# A minibinder on the helices of a DUF3606 protein

The starting design was a 79-residue minibinder lying against the helices of a DUF3606 domain-containing protein from Pseudomonadota. All structures and binding outcomes described here were computed predictions, not measurements.

Target sequence: MTEKSQYDEVIDQIEAVRTKNNKNWMDILRLAFRHSPDEAAAILAEIYKEDRAVSDLTRQLTDRQS

Starting binder: SNGMTLKEDDIMLAERLIREQPENEEAVELAKRFIAEVEKLDDEEEILQKLLAFARNVGKAYERFIKKVIAEAEGLPLQ

Predicted complex (target, then binder):
């Protein structure tokens, strides 16, 4: 009941944070890629290296874009 | 982008971050500092270096914030 609602609230917060942070950060990266693609790519790689789950997803997307 | 300069795009994106993610205090402070620094600059290369630093630092702030939210979920006393 109330405790179940606590977990639901945290899950919703994680989802909301992921959605907004990802969009905002990705738009900043898109702008950086337009002006300095090599440096922007290095930033992306640096951040994804620290996040294994995001790194795995990035690899899947890279393989499929070809 | 659509008729906007690099400076205008930078400021718009940083202001959007502040509005949309007030709970990420680190990212908000980074965005405020970025706006203040970029507003003073006219040289596109200097503005670009600020943008690259901003992008890196926001990425790190995002990762730290997500880890905190996940840790709160794992730390709930529900056993």
């Amino acid at each position: 009941m109330t405790e179940k609602s606590q977990y639901d609230e945290v899950i919703d917060q994680i989802e909301a944070v992921r959605t907004k942070n990802n969009k905002n950060w990705m738009d900043i990266l898109r702008l950086a890629f337009r002006h300095s693609p090599d440096e922007a790519a290095a930033i992306l790689a640096e951040i994804y290296k620290e996040d294994r789950a995001v790194s795995d997803l990035t690899r899947q997307l890279t393989d499929r874009q070809s | 982008s659509n008729g906007m300069t690099l400076k205008e795009d930078d400021i718009m994106l940083a202001e959007r971050l502040i509005r949309e993610q007030p709970e990420n205090e680190e990212a908000v402070e980074l965005a405020k500092r970025f706006i203040a620094e970029v507003e003073k600059l006219d040289d596109e290369e200097e503005i670009l270096q600020k943008l690259l630093a901003f992008a890196r630092n926001v990425g790190k702030a995002y990762e730290r914030f997500i880890k905190k939210v996940i840790a709160e979920a794992e730390g709930l006393p529900l056993q």

The binder's long helix 3 ran along a largely nonpolar stretch of the target, including I14, V17, W25, I28 and I43. Helix 1 lay alongside, meeting target N24, D27, L31 and H35. Each binder mutant was made from, and compared with, the reference, meaning the best design so far.

## Around the target's N21 and N24

The mutant E20->G/F54->N replaced a helix 1 glutamate that hydrogen-bonded to target N24 and a helix 3 phenylalanine that rested on target I28. Its predicted affinity declined sharply. No reliable bound arrangement emerged. Losing either contact could have been responsible, as could glycine's tendency to loosen a helix.

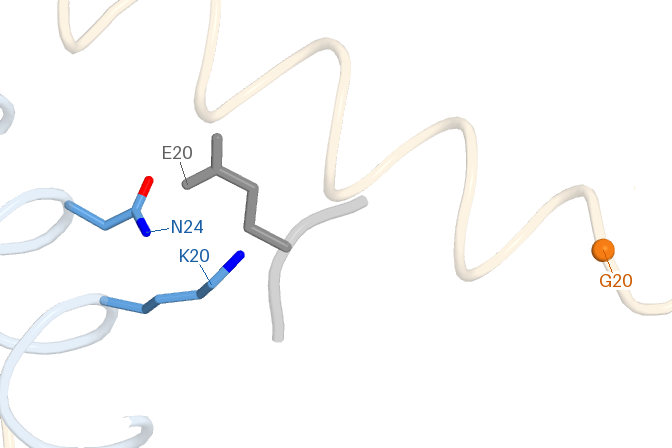
E20->G overlaid on the earlier design's pose, with the old side chain gray, the new residue orange, and target K20 and N24 blue. Only one of the repeated predictions is pictured each time, with dashes for its possible hydrogen bonds; some don't hold up in repeat predictions, and the text doesn't count them.

Y62->N/I66->E altered two helix 3 residues: the tyrosine lay against target V17, R18 and N21, and the isoleucine against V17. Put simply, the pair made the binder stick more tightly in the prediction, and it became the reference. Binder N62 hydrogen-bonded to the backbone of target N21, while E66 formed a salt bridge with target R18 and a hydrogen bond to N21. Polar partners apparently suited this patch, though neither mutation could be credited alone.

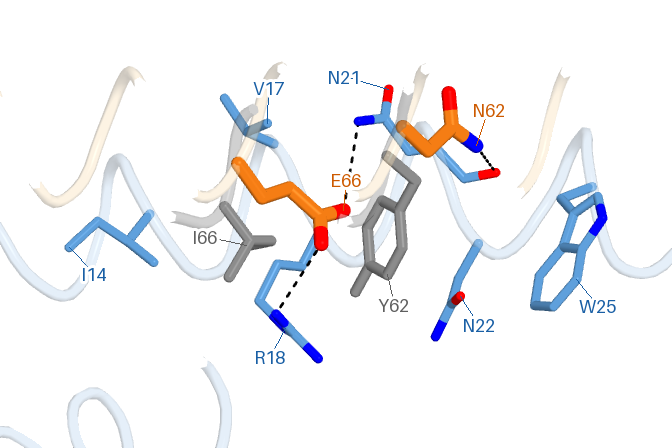
Y62->N/I66->E beside target V17, R18 and N21.

N62->L exchanged the asparagine bonded to target N21 for a nonpolar residue of similar size. Taken alone, this mutant was expected to bind far less tightly than the reference. It could not be placed on the target with confidence, plausibly because a leucine side chain cannot supply that hydrogen bond.

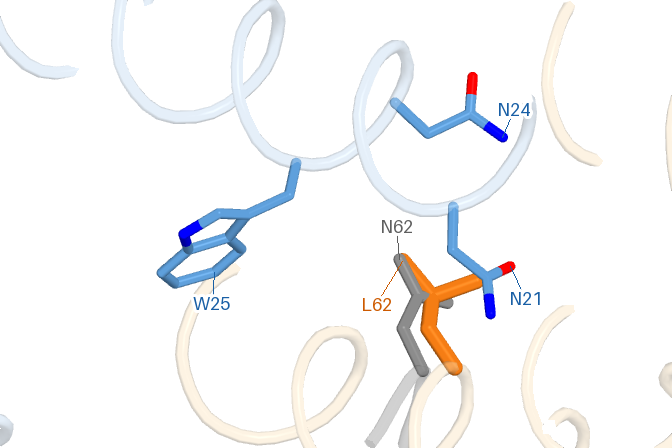
N62->L with target N21, N24 and W25.

## Along helix 3

E74->F changed a glutamate near the end of helix 3 that had no persistent target contact. As a variant of the reference, it was a stronger predicted binder and was carried forward. The ring reached target Y7, V10, I14 and L61, probably extending the interface over nonpolar surface that a carboxylate suited poorly.

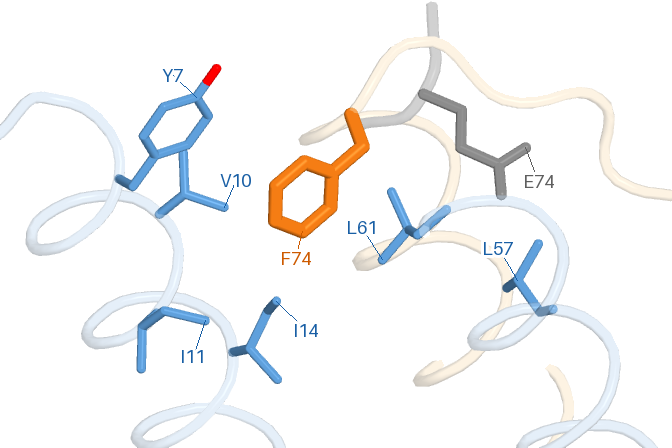
E74->F among target Y7, V10, I14 and L61.

R56->W replaced an arginine that touched target I43 and formed a salt bridge with target E46. Against the reference, it lost heavily on predicted binding. The tryptophan settled against target L44, I47, Y48 and D51, and the binder shifted, bringing its E45 close to the like-charged target E39. The lost ion pair and altered seating likely outweighed the new packing.

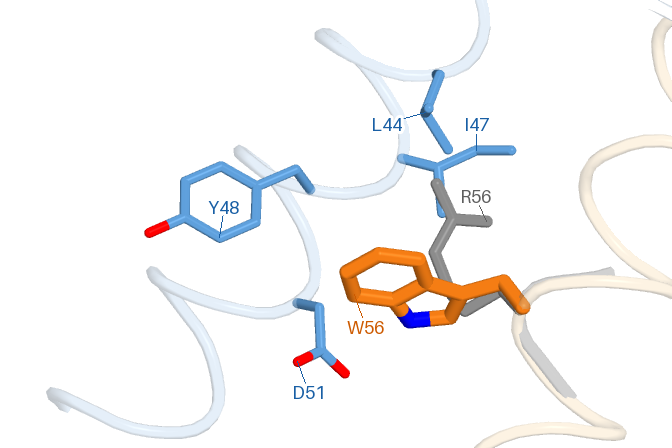
R56->W near target L44, I47, Y48 and D51, with the old binder overlaid on the new pose.

E63->I removed a glutamate that hydrogen-bonded to the backbone of target D51 while sitting near its negative charge. For this mutant, computed affinity held roughly steady, and the reference was retained. The isoleucine leaned on target E50 and D51. Relief of repulsion may have offset the missing hydrogen bond, or the position may have mattered little.

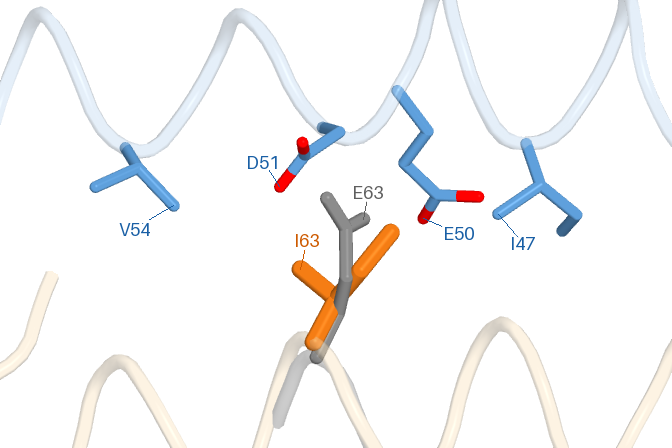
E63->I with target I47, E50, D51 and V54.

## The central surface and its borders

L13->V/A55->I changed a helix 1 leucine touching target D27, I28 and L31, and a helix 3 alanine whose backbone hydrogen-bonded to target W25. In short, the pair made the modelled binder stick less tightly. I55 kept the bond and added packing against target W25 and I28, but V13 no longer reached I28, and binder L6 and D9 lost target L31. A looser helix 1 or a poorly fitting branched residue at 55 could each have explained the result.

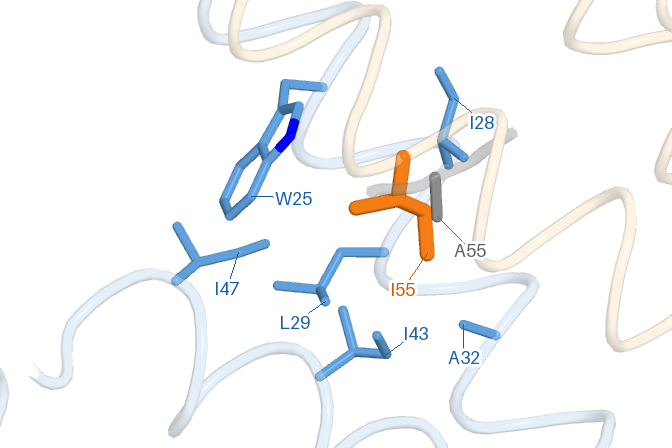
A55->I with target W25, I28, L29 and A32.

E63->A shortened the glutamate beside target D51 to a methyl side chain. On its own, this mutant was expected to bind about as tightly as the reference, which stayed in place. Alanine made no lasting contact. Together with the isoleucine result, this suggested that position 63 contributed little overall.

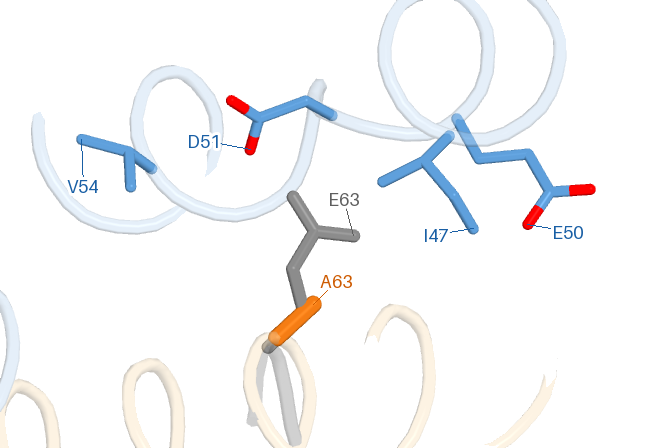
E63->A with target I47, E50, D51 and V54.

L6->P/L17->F replaced two helix 1 leucines, the first lying on target L31 and H35, the second only grazing target N24 and I28. The mutant was a weaker predicted binder than the reference. F17 engaged those two neighbors more fully, but P6 had no stable contact and binder D9 lost target L31. Proline, which lacks a backbone amide hydrogen, may have disturbed the helix, although its effect was not isolated.

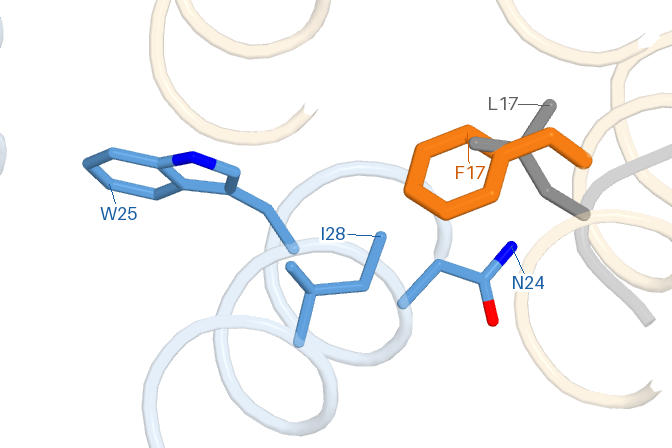
L17->F beside target N24, W25 and I28.

L48->M altered a leucine early in helix 3 that touched target H35 and S36. Against the reference, it lost on computed binding. Methionine kept both partners, and binder R16 came near the like-charged target K23, but the contacts offered no clear explanation.

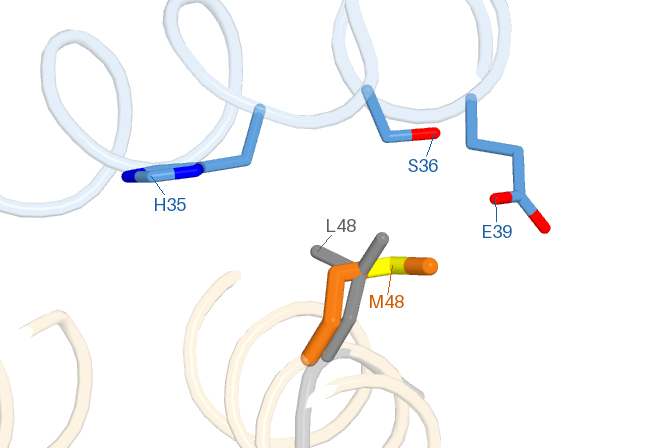
L48->M with target H35, S36 and E39.

L51->V shortened a helix 3 leucine seated on target L31 and A32. For this mutant, predicted affinity declined. Valine touched target A32 and H35 but missed L31, which also lost its contact with binder L6. Leucine's longer reach seemed necessary to cover this nonpolar spot.

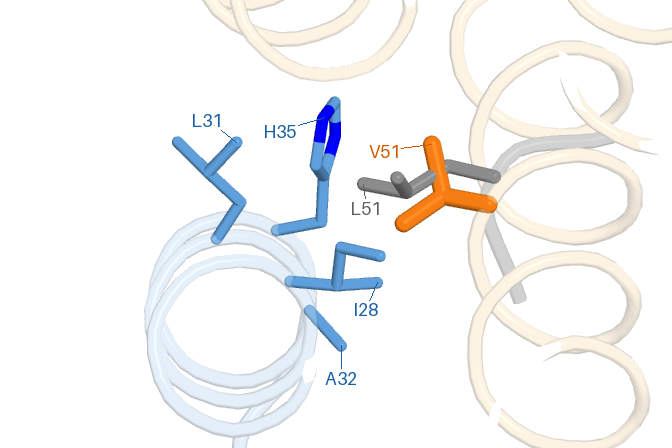
L51->V among target I28, L31, A32 and H35.

F65->I/E66->I replaced a ring resting on target V17 and the glutamate bonded to target R18 and N21. Put simply, the binder was predicted to stick less tightly. I65 merely brushed target N21, while I66 lay against target I14, V17 and R18 without the polar bonds. This fitted a preference for glutamate at 66, but losing the ring could also have mattered.

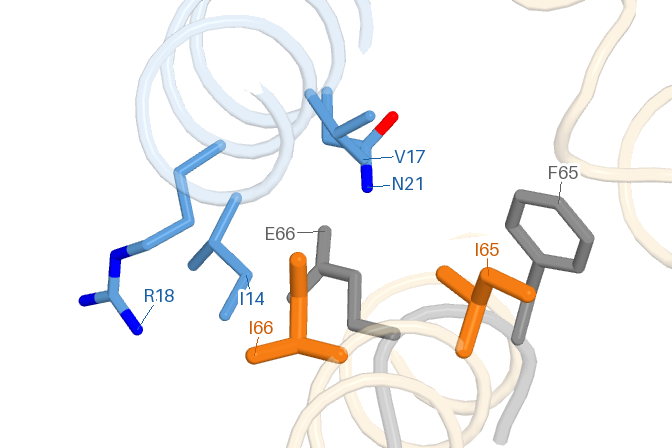
F65->I/E66->I with target I14, V17, R18 and N21.

## Facing the target's W25

G59->V added a side chain where helix 3 only skimmed target W25 and I47. Taken alone, the mutant was expected to bind less tightly than the reference. Valine met target W25, but neighboring binder K60 lost its salt bridge to target E46 and its contact with I47. Glycine may have allowed a close approach that valine obstructed.

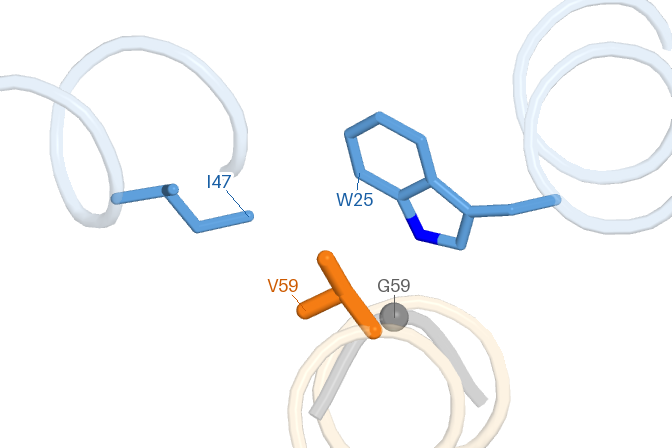
G59->V with target W25 and I47.

A55->F enlarged the alanine whose backbone hydrogen-bonded to target W25. This mutant was a stronger predicted binder and became the reference. The bond survived, and the ring contacted target W25, M26, I28, L29 and L44. On helix 1, L6 and D9 slipped off target L31 while D10 gained a hydrogen bond to target H35. Phenylalanine probably filled a hydrophobic hollow that alanine left open and isoleucine had reached only in part.

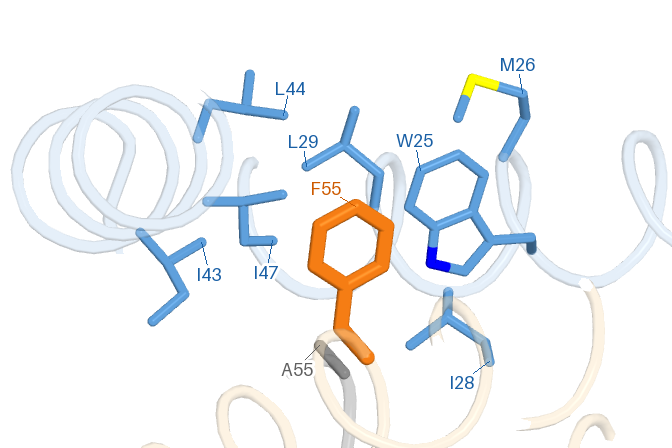
A55->F among target W25, M26, I28, L29 and L44.

## Across the rim and core

D9->E lengthened a helix 1 aspartate that scarcely reached target L31 and R34. Against the reference, it roughly tied on predicted binding and was not kept. Glutamate formed a salt bridge with target R34, perhaps worth little at an edge where water competes for both charges.

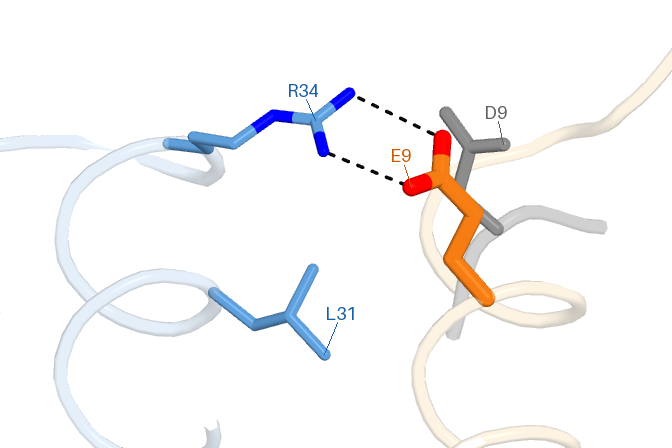
D9->E beside target L31 and R34.

N62->S shortened the asparagine that hydrogen-bonded to the backbone of target N21. Modelled affinity fell steeply. Serine still touched that residue but made no such bond, and contacts rearranged earlier in helix 3. With the leucine result, this suggested that neither similar size nor polarity alone could replace the asparagine amide.

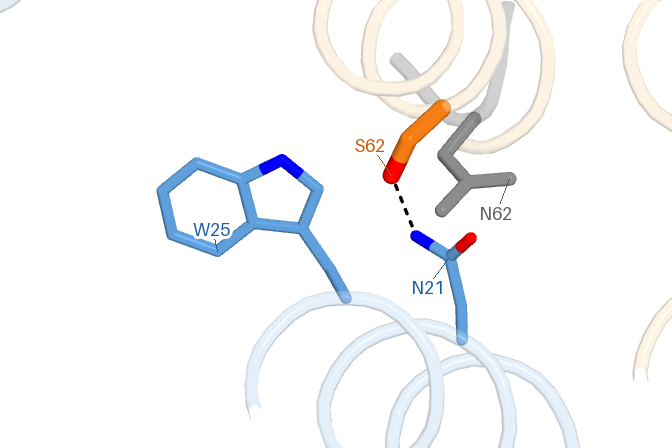
N62->S with target N21 and W25.

L51->R put a charge in place of the leucine that now contacted target I28, L31 and A32. In the prediction, it made the binder stick far less tightly. Arginine retained only target L31, and binder D10 lost its bond to target H35. As with valine, the nonpolar patch was less well covered, and partly burying a charge probably added to the cost.

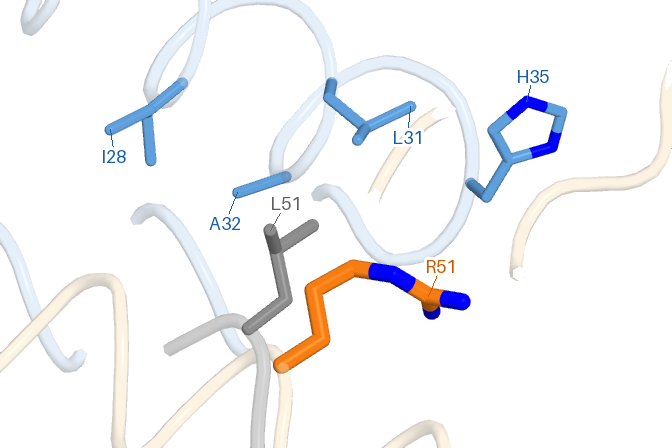
L51->R among target I28, L31, A32 and H35.

K60->H exchanged a helix 3 lysine that had no consistent target contact in this reference. By itself, the mutant was expected to bind about as tightly, and it was not adopted. Histidine found no regular partner either, which likely explained the indifference.

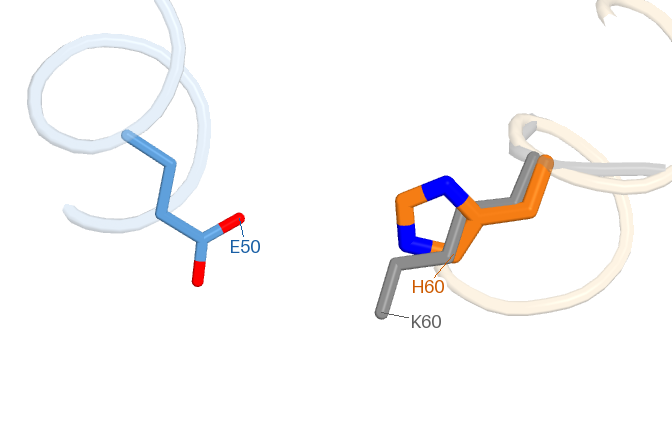
K60->H with target E50.

## The interface as a whole

The best design combined Y62->N/I66->E, E74->F and A55->F. Its interface was confidently modelled, and its predicted binding was far better than that of the start.

Final binder: SNGMTLKEDDIMLAERLIREQPENEEAVELAKRFIAEVEKLDDEEEILQKLLAFFRNVGKANERFEKKVIAEAFGLPLQ

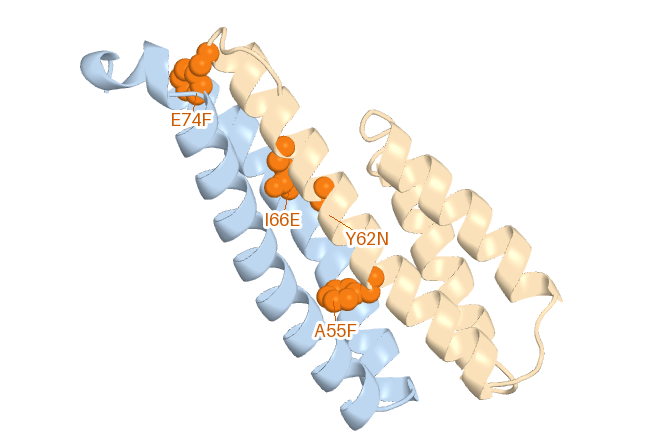
The final complex, with the target pale blue, the binder pale orange and side chains that differ from the start as orange spheres.

The predictions favored a binder whose helix 3 alternated hydrophobic anchors with precisely placed polar groups. Phenylalanine at binder position 55 suited the hollow beside target W25, another at 74 covered target V10 and I14, and leucine at 51 spanned target I28, L31 and A32. Leucine was also preferred to methionine at 48. Between the two rings, asparagine at 62 bonded to the backbone of target N21, and glutamate at 66 paired with target R18, although that position was only changed alongside others. Binder L6, L13, E20, F54 and F65 likewise appeared worth keeping on the evidence of double mutants alone.

Binder positions 9, 60 and 63 tolerated the substitutions tried. The changes to avoid, as computed, were shortening or charging L51, replacing the amide of N62 with leucine or serine, crowding G59 with valine, and trading R56, finally paired with target E50, for a bulky tryptophan.